# Side-chain changes in a minibinder against a DUF1416 protein

The starting design was a helical minibinder of 92 residues, modelled with its first and third helices against the strands and loops of a DUF1416 domain-containing protein from Actinomycetota. All structures and binding effects here are computed estimates that would need checking by experiment.

Target: MAKEDAPSISGTVIRDGQPAGSVYVRLVGPSGEFVAEEYTQDDGVFSFHVAAGTWMIEARAAGAETAKQAVEVSSGEKTITVELQPA

Starting design: NILDSLSTKELRKIISKVMLDVNYYVPIYEQKGDDLSDDEVAELISSLNKDLSFLAFLFEKFRDNKRLEDFRKAYEKEMIRFKKIKIKARKR

Along the binder's first helix, Arg12 and Ser16 engaged target Glu37, Leu20 and Asn23 lay on hydrophobic strand residues, Asp21 paired with target Lys3, and Tyr24 and Pro27 reached the loop containing target Ala51. From the third helix, Asp70 and Phe71 met target Phe34, while Asp70 and Arg81 formed salt bridges with target Arg26 and Glu33, respectively.

Each trial altered the binder and was compared with the best design so far, the incumbent.

1. Asp70 went to Tyr and Phe71 to Tyr. Both had rested on target Phe34, with Asp70 also bridging to Arg26. The pair was computed to be strongly unfavorable, leaving no reliable pose. Losing the charge pair or crowding the site could explain it, but the changes were not separated.

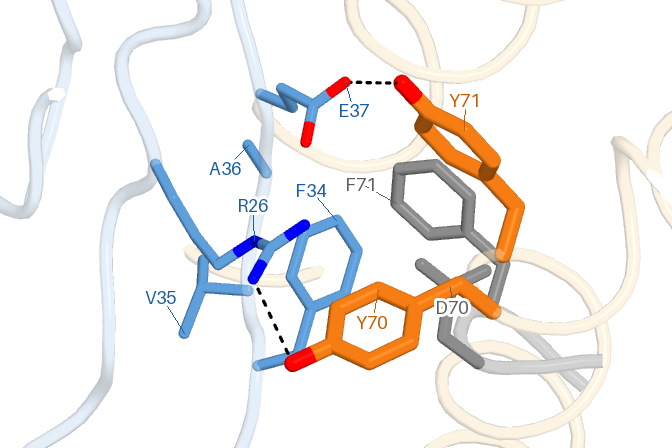
Asp70 to Tyr and Phe71 to Tyr near target Arg26, Phe34 and Glu37, with old side chains gray, new ones orange and target residues blue. Dashes in these pictures mark polar contacts in a single prediction; the text counts only contacts that most of the models share.

2. Tyr24 to Phe was combined with Asp51 to Glu. Tyr24 had lain against target Lys3, Ala6, Val50 and Ala51; the binder's Asp51, on its second helix, had no lasting target contact. The variant ranked lower. Phe24 kept the same neighbors and Glu51 found none, so the contacts did not explain the drop.

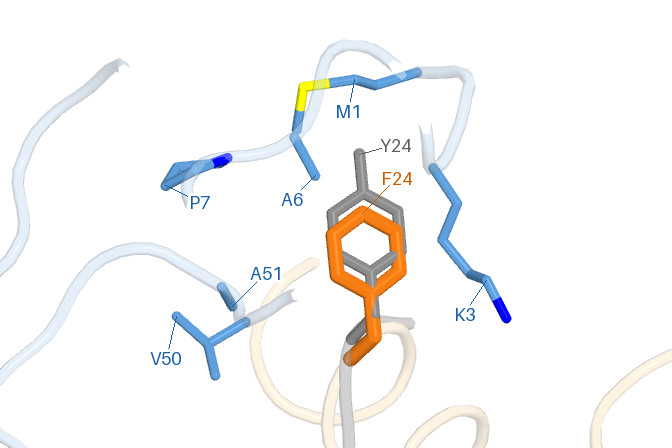
Tyr24 to Phe among target Lys3, Ala6, Val50 and Ala51.

3. Ser47 to Asn altered a second-helix residue that stood clear of the target. It was predicted to be harmless, with no real gain, and was not kept. Asn47 also stayed clear, although binder Ile28 picked up a contact with target Met1.

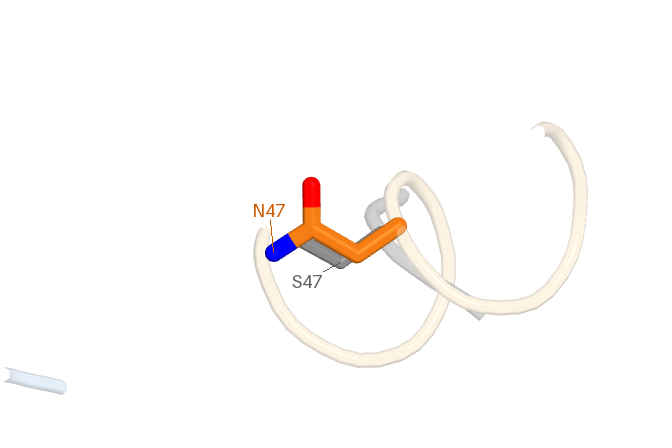
Ser47 to Asn, with no target residue close enough to draw.

4. Asp21, the salt-bridge partner of target Lys3, became Val. This was predicted to be very damaging, and the complex could not be modelled with confidence. Valine offers a lysine no countercharge and is a poorer helix former than most hydrophobic residues; the missing charge was the likelier cause.

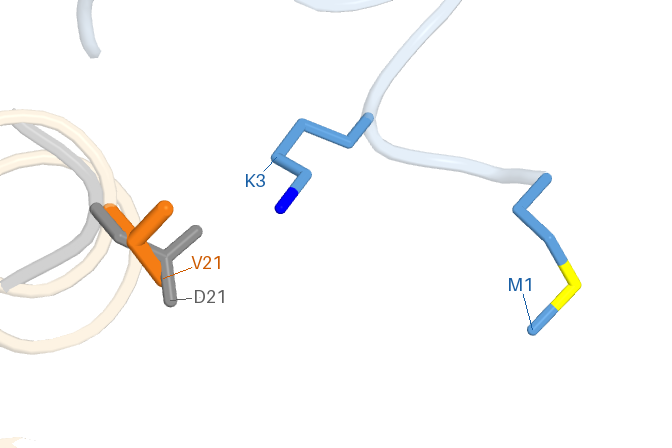
Asp21 to Val beside target Met1 and Lys3.

5. Phe71 to Leu replaced a ring that lay against target Phe34. The design ranked far lower, with no dependable placement. Leucine is also hydrophobic, but its shorter, branched shape may have covered the target's ring poorly.

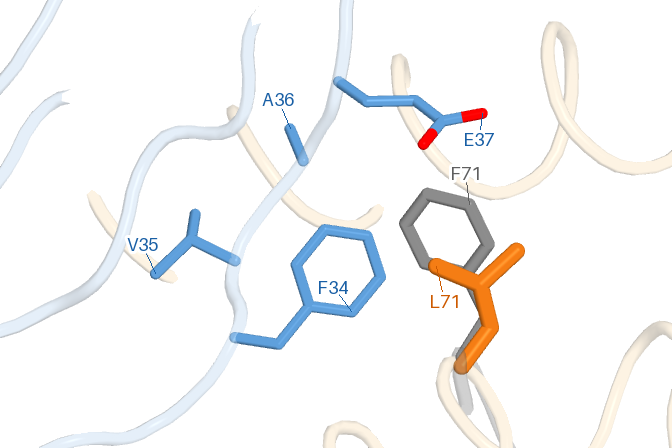
Phe71 to Leu beside target Phe34, Val35, Ala36 and Glu37.

6. Asn23 to Gln came with Ala74 to His. Asn23 had sat on target Val35, and Ala74 had grazed Phe34. Predicted binding was much worse and the pose uncertain. Both replacements were larger, so either might have held the helices off the target.

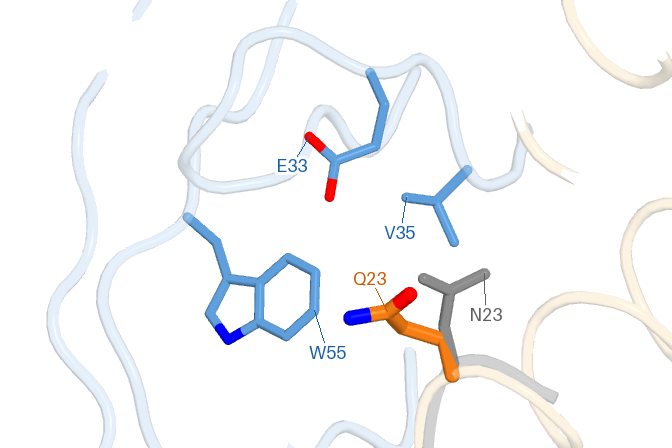
Asn23 to Gln near target Glu33, Val35 and Trp55.

7. Ser16 went to Glu and Asp70 to Glu. The serine had hydrogen-bonded to the backbone of target Glu37, while the aspartate met Arg26 and Phe34. Together they were computed to be highly unfavorable, and no convincing complex emerged. Glu16 would put an acid beside Glu37, and Glu70 might overreach its partner; either could have been responsible.

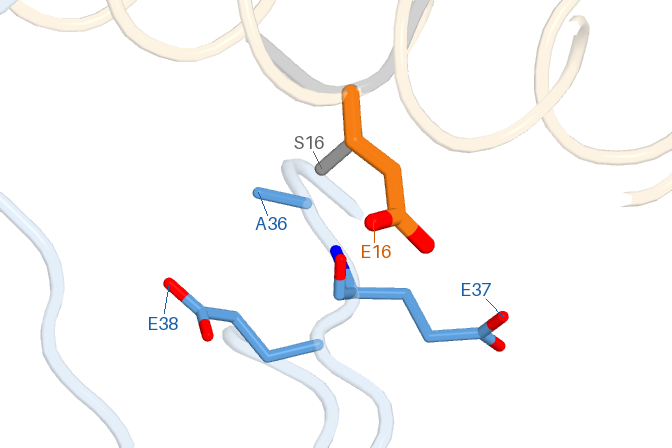
Ser16 to Glu, laid onto the earlier design's pose, by target Ala36, Glu37 and Glu38.

8. Arg12 to Tyr changed a residue that paired with target Glu37 while lying close to the like-charged Arg26. The change was predicted to be severely harmful, with no settled pose. The salt bridge was probably worth more than any relief from repulsion.

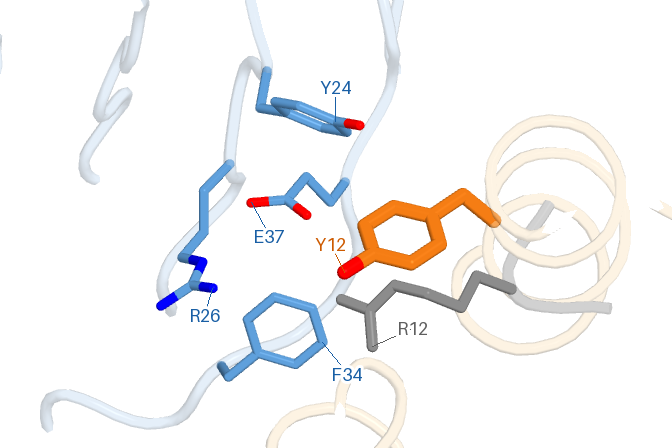
Arg12 to Tyr near the target's Tyr24, Arg26, Phe34 and Glu37.

9. Asn23 to Asp and Tyr24 to Met altered the contacts with target Val35 and with the patch formed by Lys3, Ala6, Val50 and Ala51. The variant ranked far below the incumbent and could not be placed reliably. Flexible methionine may have substituted poorly for a flat ring, though Asp23 could have contributed.

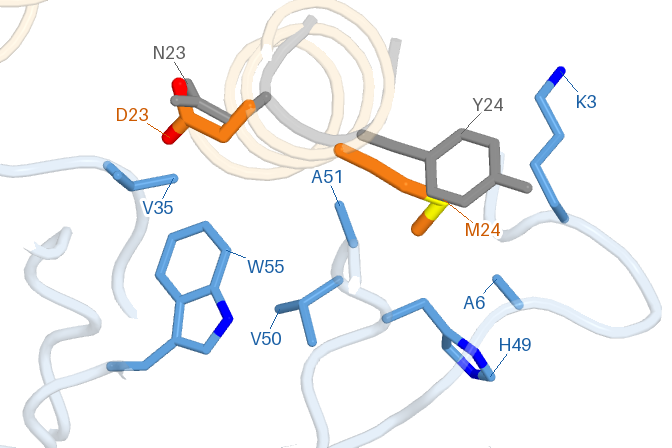
Tyr24 to Met and Asn23 to Asp, laid onto the earlier design's pose, near target Lys3, Val35, Val50 and Ala51.

10. Tyr25, which only brushed target Lys3, became Gln. This design was predicted to bind worse. Gln25 made no stable contact, and the distant bridge from binder Arg81 to target Glu33 disappeared. The ring may have helped position its helix, but the contacts gave no clear explanation.

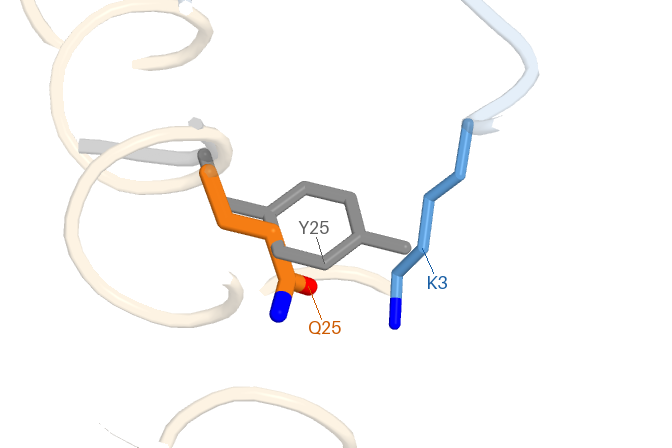
Tyr25 to Gln beside target Lys3.

11. Leu20 to Thr changed the side chain seated on target Ala36 and Phe48. It ranked far lower, and the model lost any definite binding arrangement. Short, polar threonine presumably left this hydrophobic surface poorly covered.

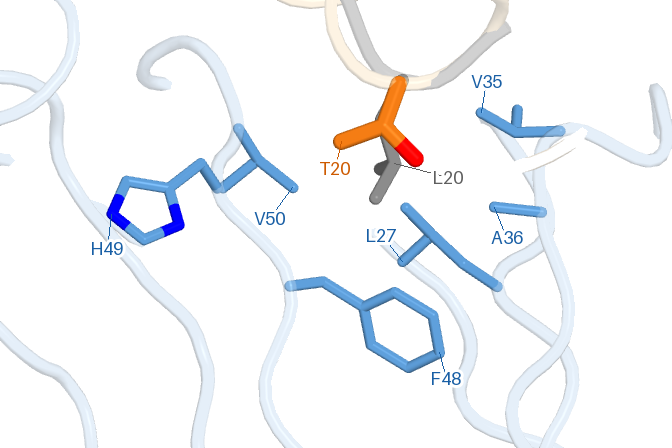
Leu20 to Thr among target Leu27, Val35, Ala36, Phe48 and Val50.

12. Lys17 to Trp accompanied Tyr24 to Asp. Lys17 had no regular target partner, whereas Tyr24 covered the patch around target Val50 and Ala51. The combination was predicted to be very damaging and yielded no trustworthy pose. A small acid would suit that largely nonpolar patch badly, although the bulky tryptophan could not be excluded as a cause.

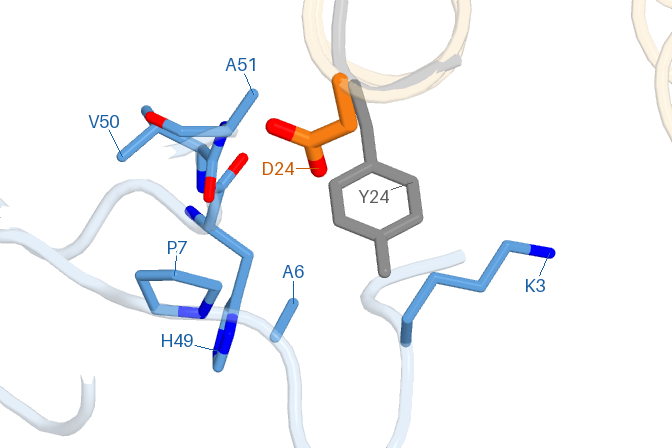
Tyr24 to Asp, laid onto the earlier design's pose, near target Lys3, Ala6, Val50 and Ala51.

13. Lys77 to Arg altered a third-helix residue with no persistent hold on the target. It was predicted to bind better and became the incumbent. Arg77 lay against target Glu33 and hydrogen-bonded to the backbone of Phe34, probably because its guanidinium offered more reach and more donors. Binder Asp21 also gained packing against target Lys3. The bridge from binder Arg81 to Glu33 was lost, which suggested it was dispensable.

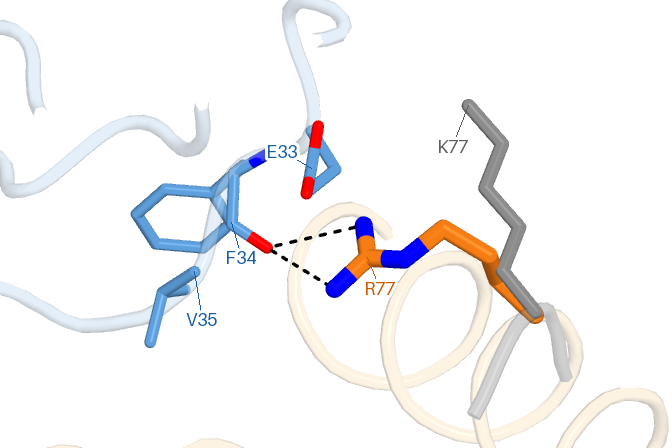
Lys77 to Arg beside target Glu33, Phe34 and Val35.

14. With Arg77 in place, Asp70 became Ser. The aspartate had paired with target Arg26 and touched Phe34, while sitting near the like-charged Glu37. This single change was computed to be strongly unfavorable, leaving the pose unresolved. Since Glu had also fared badly here, albeit alongside another change, both charge and length may have mattered.

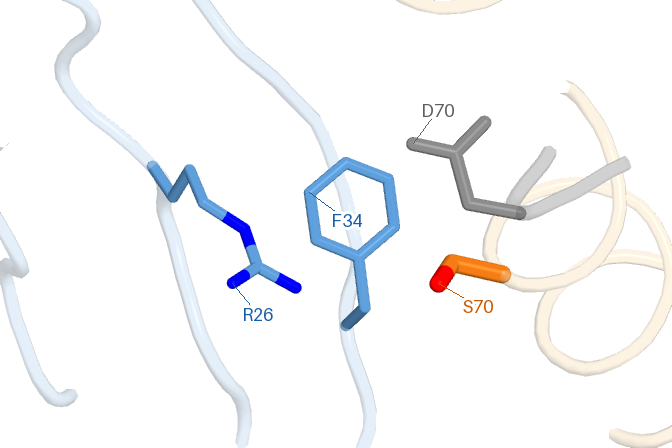
Asp70 to Ser beside target Arg26 and Phe34.

15. Asn23 to Asp was paired with Ile80 to Lys. Asn23 had contacted target Val35; Ile80, on the third helix, had no consistent target contact. The design ranked far lower, with no credible pose. Lys80 might have disturbed the binder's own packing, but the two effects could not be told apart.

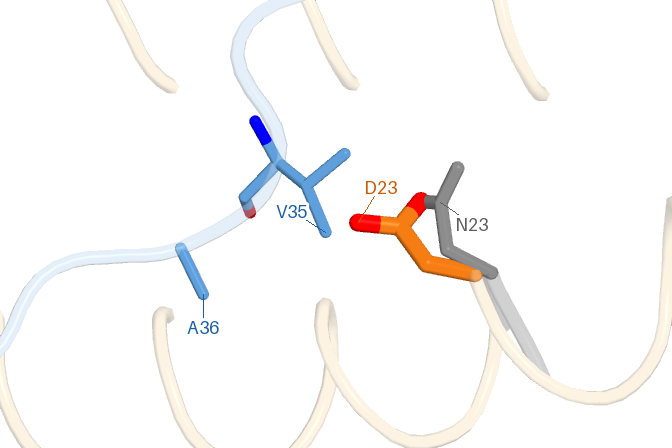
Asn23 to Asp, laid onto the earlier design's pose, by target Val35 and Ala36.

16. Met19, in glancing contact with target Val35, became Phe. Binding was predicted to be much worse, and no firm placement was found. A rigid ring may not have fitted where methionine could bend.

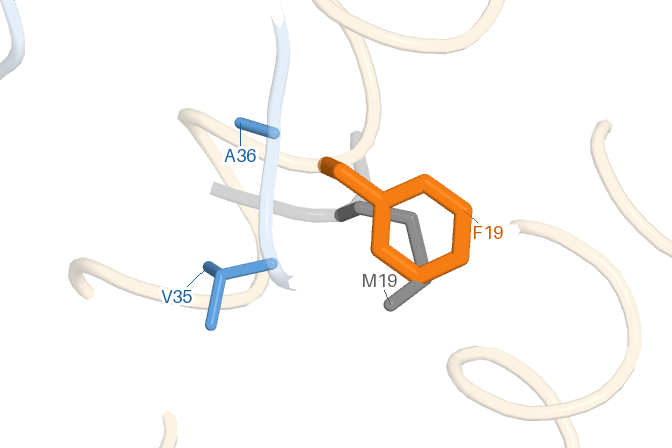
Met19 to Phe beside target Val35 and Ala36.

17. Asn23 to Asp came with Pro27 to Arg. The old residues had rested on target Val35 and Ala51, respectively. The pair was predicted to be highly advantageous, and both changes entered the incumbent. Asp23 stayed on Val35. Arg27 kept Ala51, added packing on target Trp55 and formed a salt bridge with Glu33, while binder Gln31 gained a hydrogen bond to the backbone of target Ala52. Replacing proline may also have regularized the helix. These contacts pointed toward Arg27, but neither change was tested alone.

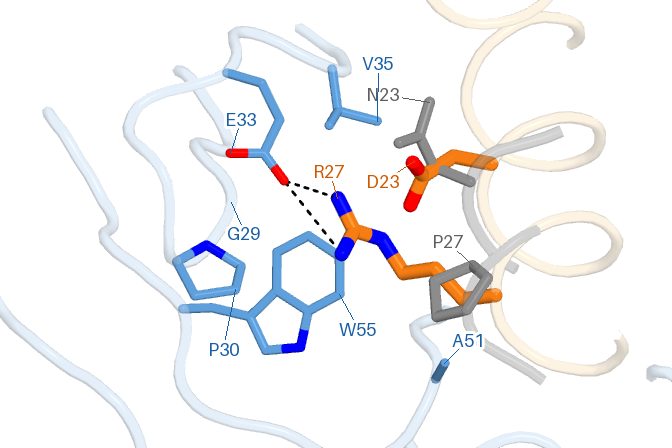
Pro27 to Arg and Asn23 to Asp near target Glu33, Val35, Ala51 and Trp55.

18. Phe71, still resting on target Phe34, became Arg. The variant ranked lower and was not kept. Arg71 retained the Phe34 contact and bridged to target Glu37, and binder Ser16 gained contact with Ala36. However, Arg71 also approached target Arg26, and that repulsion, with the loss of the ring, may have outweighed the gains.

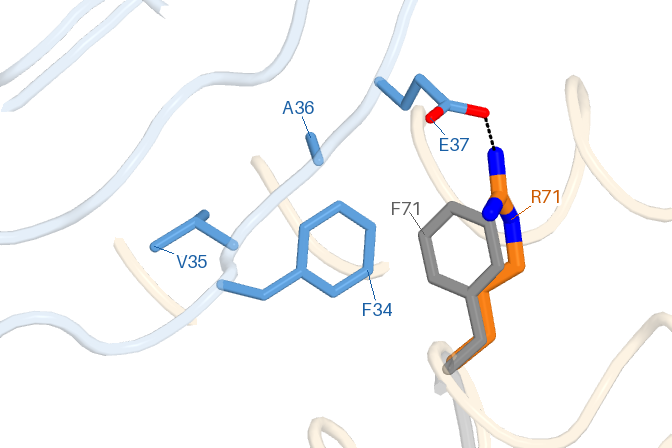
Phe71 to Arg beside target Phe34, Val35, Ala36 and Glu37.

The best design came from trial 17 and carried Asn23 to Asp, Pro27 to Arg and Lys77 to Arg. It ranked far higher than the start, with a confidently predicted interface.

Final design: NILDSLSTKELRKIISKVMLDVDYYVRIYEQKGDDLSDDEVAELISSLNKDLSFLAFLFEKFRDNKRLEDFRKAYEREMIRFKKIKIKARKR

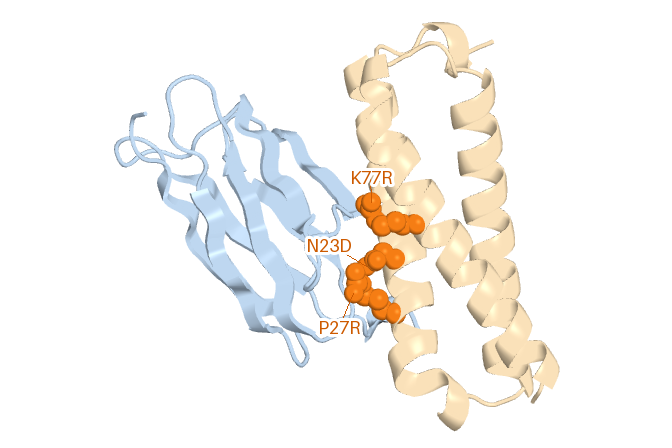
The whole final complex, with the target pale blue, the binder pale orange and side chains that differ from the start as orange spheres.

For this target, the predictions favored a hydrophobic center: binder Leu20 on target Ala36 and Phe48, Phe71 on target Phe34, and probably Tyr24 over the loop at target Val50 and Ala51. Around it they favored matched charges, with binder Arg12 facing Glu37, Asp21 facing Lys3 and Asp70 facing Arg26. Small Ser16 appeared suited to the target's strand backbone. The gains came near target Glu33, from Arg77 and from Arg27 introduced together with Asp23, suggesting that this edge suits long, basic side chains that can both pack and hydrogen-bond.

The predictions argued against removing the charges at 12, 21 or 70, shrinking Leu20, replacing the rings at 25 or 71, or putting a ring at 19. Even a new salt bridge was not enough when it cost a ring and brought a positive charge close to target Arg26.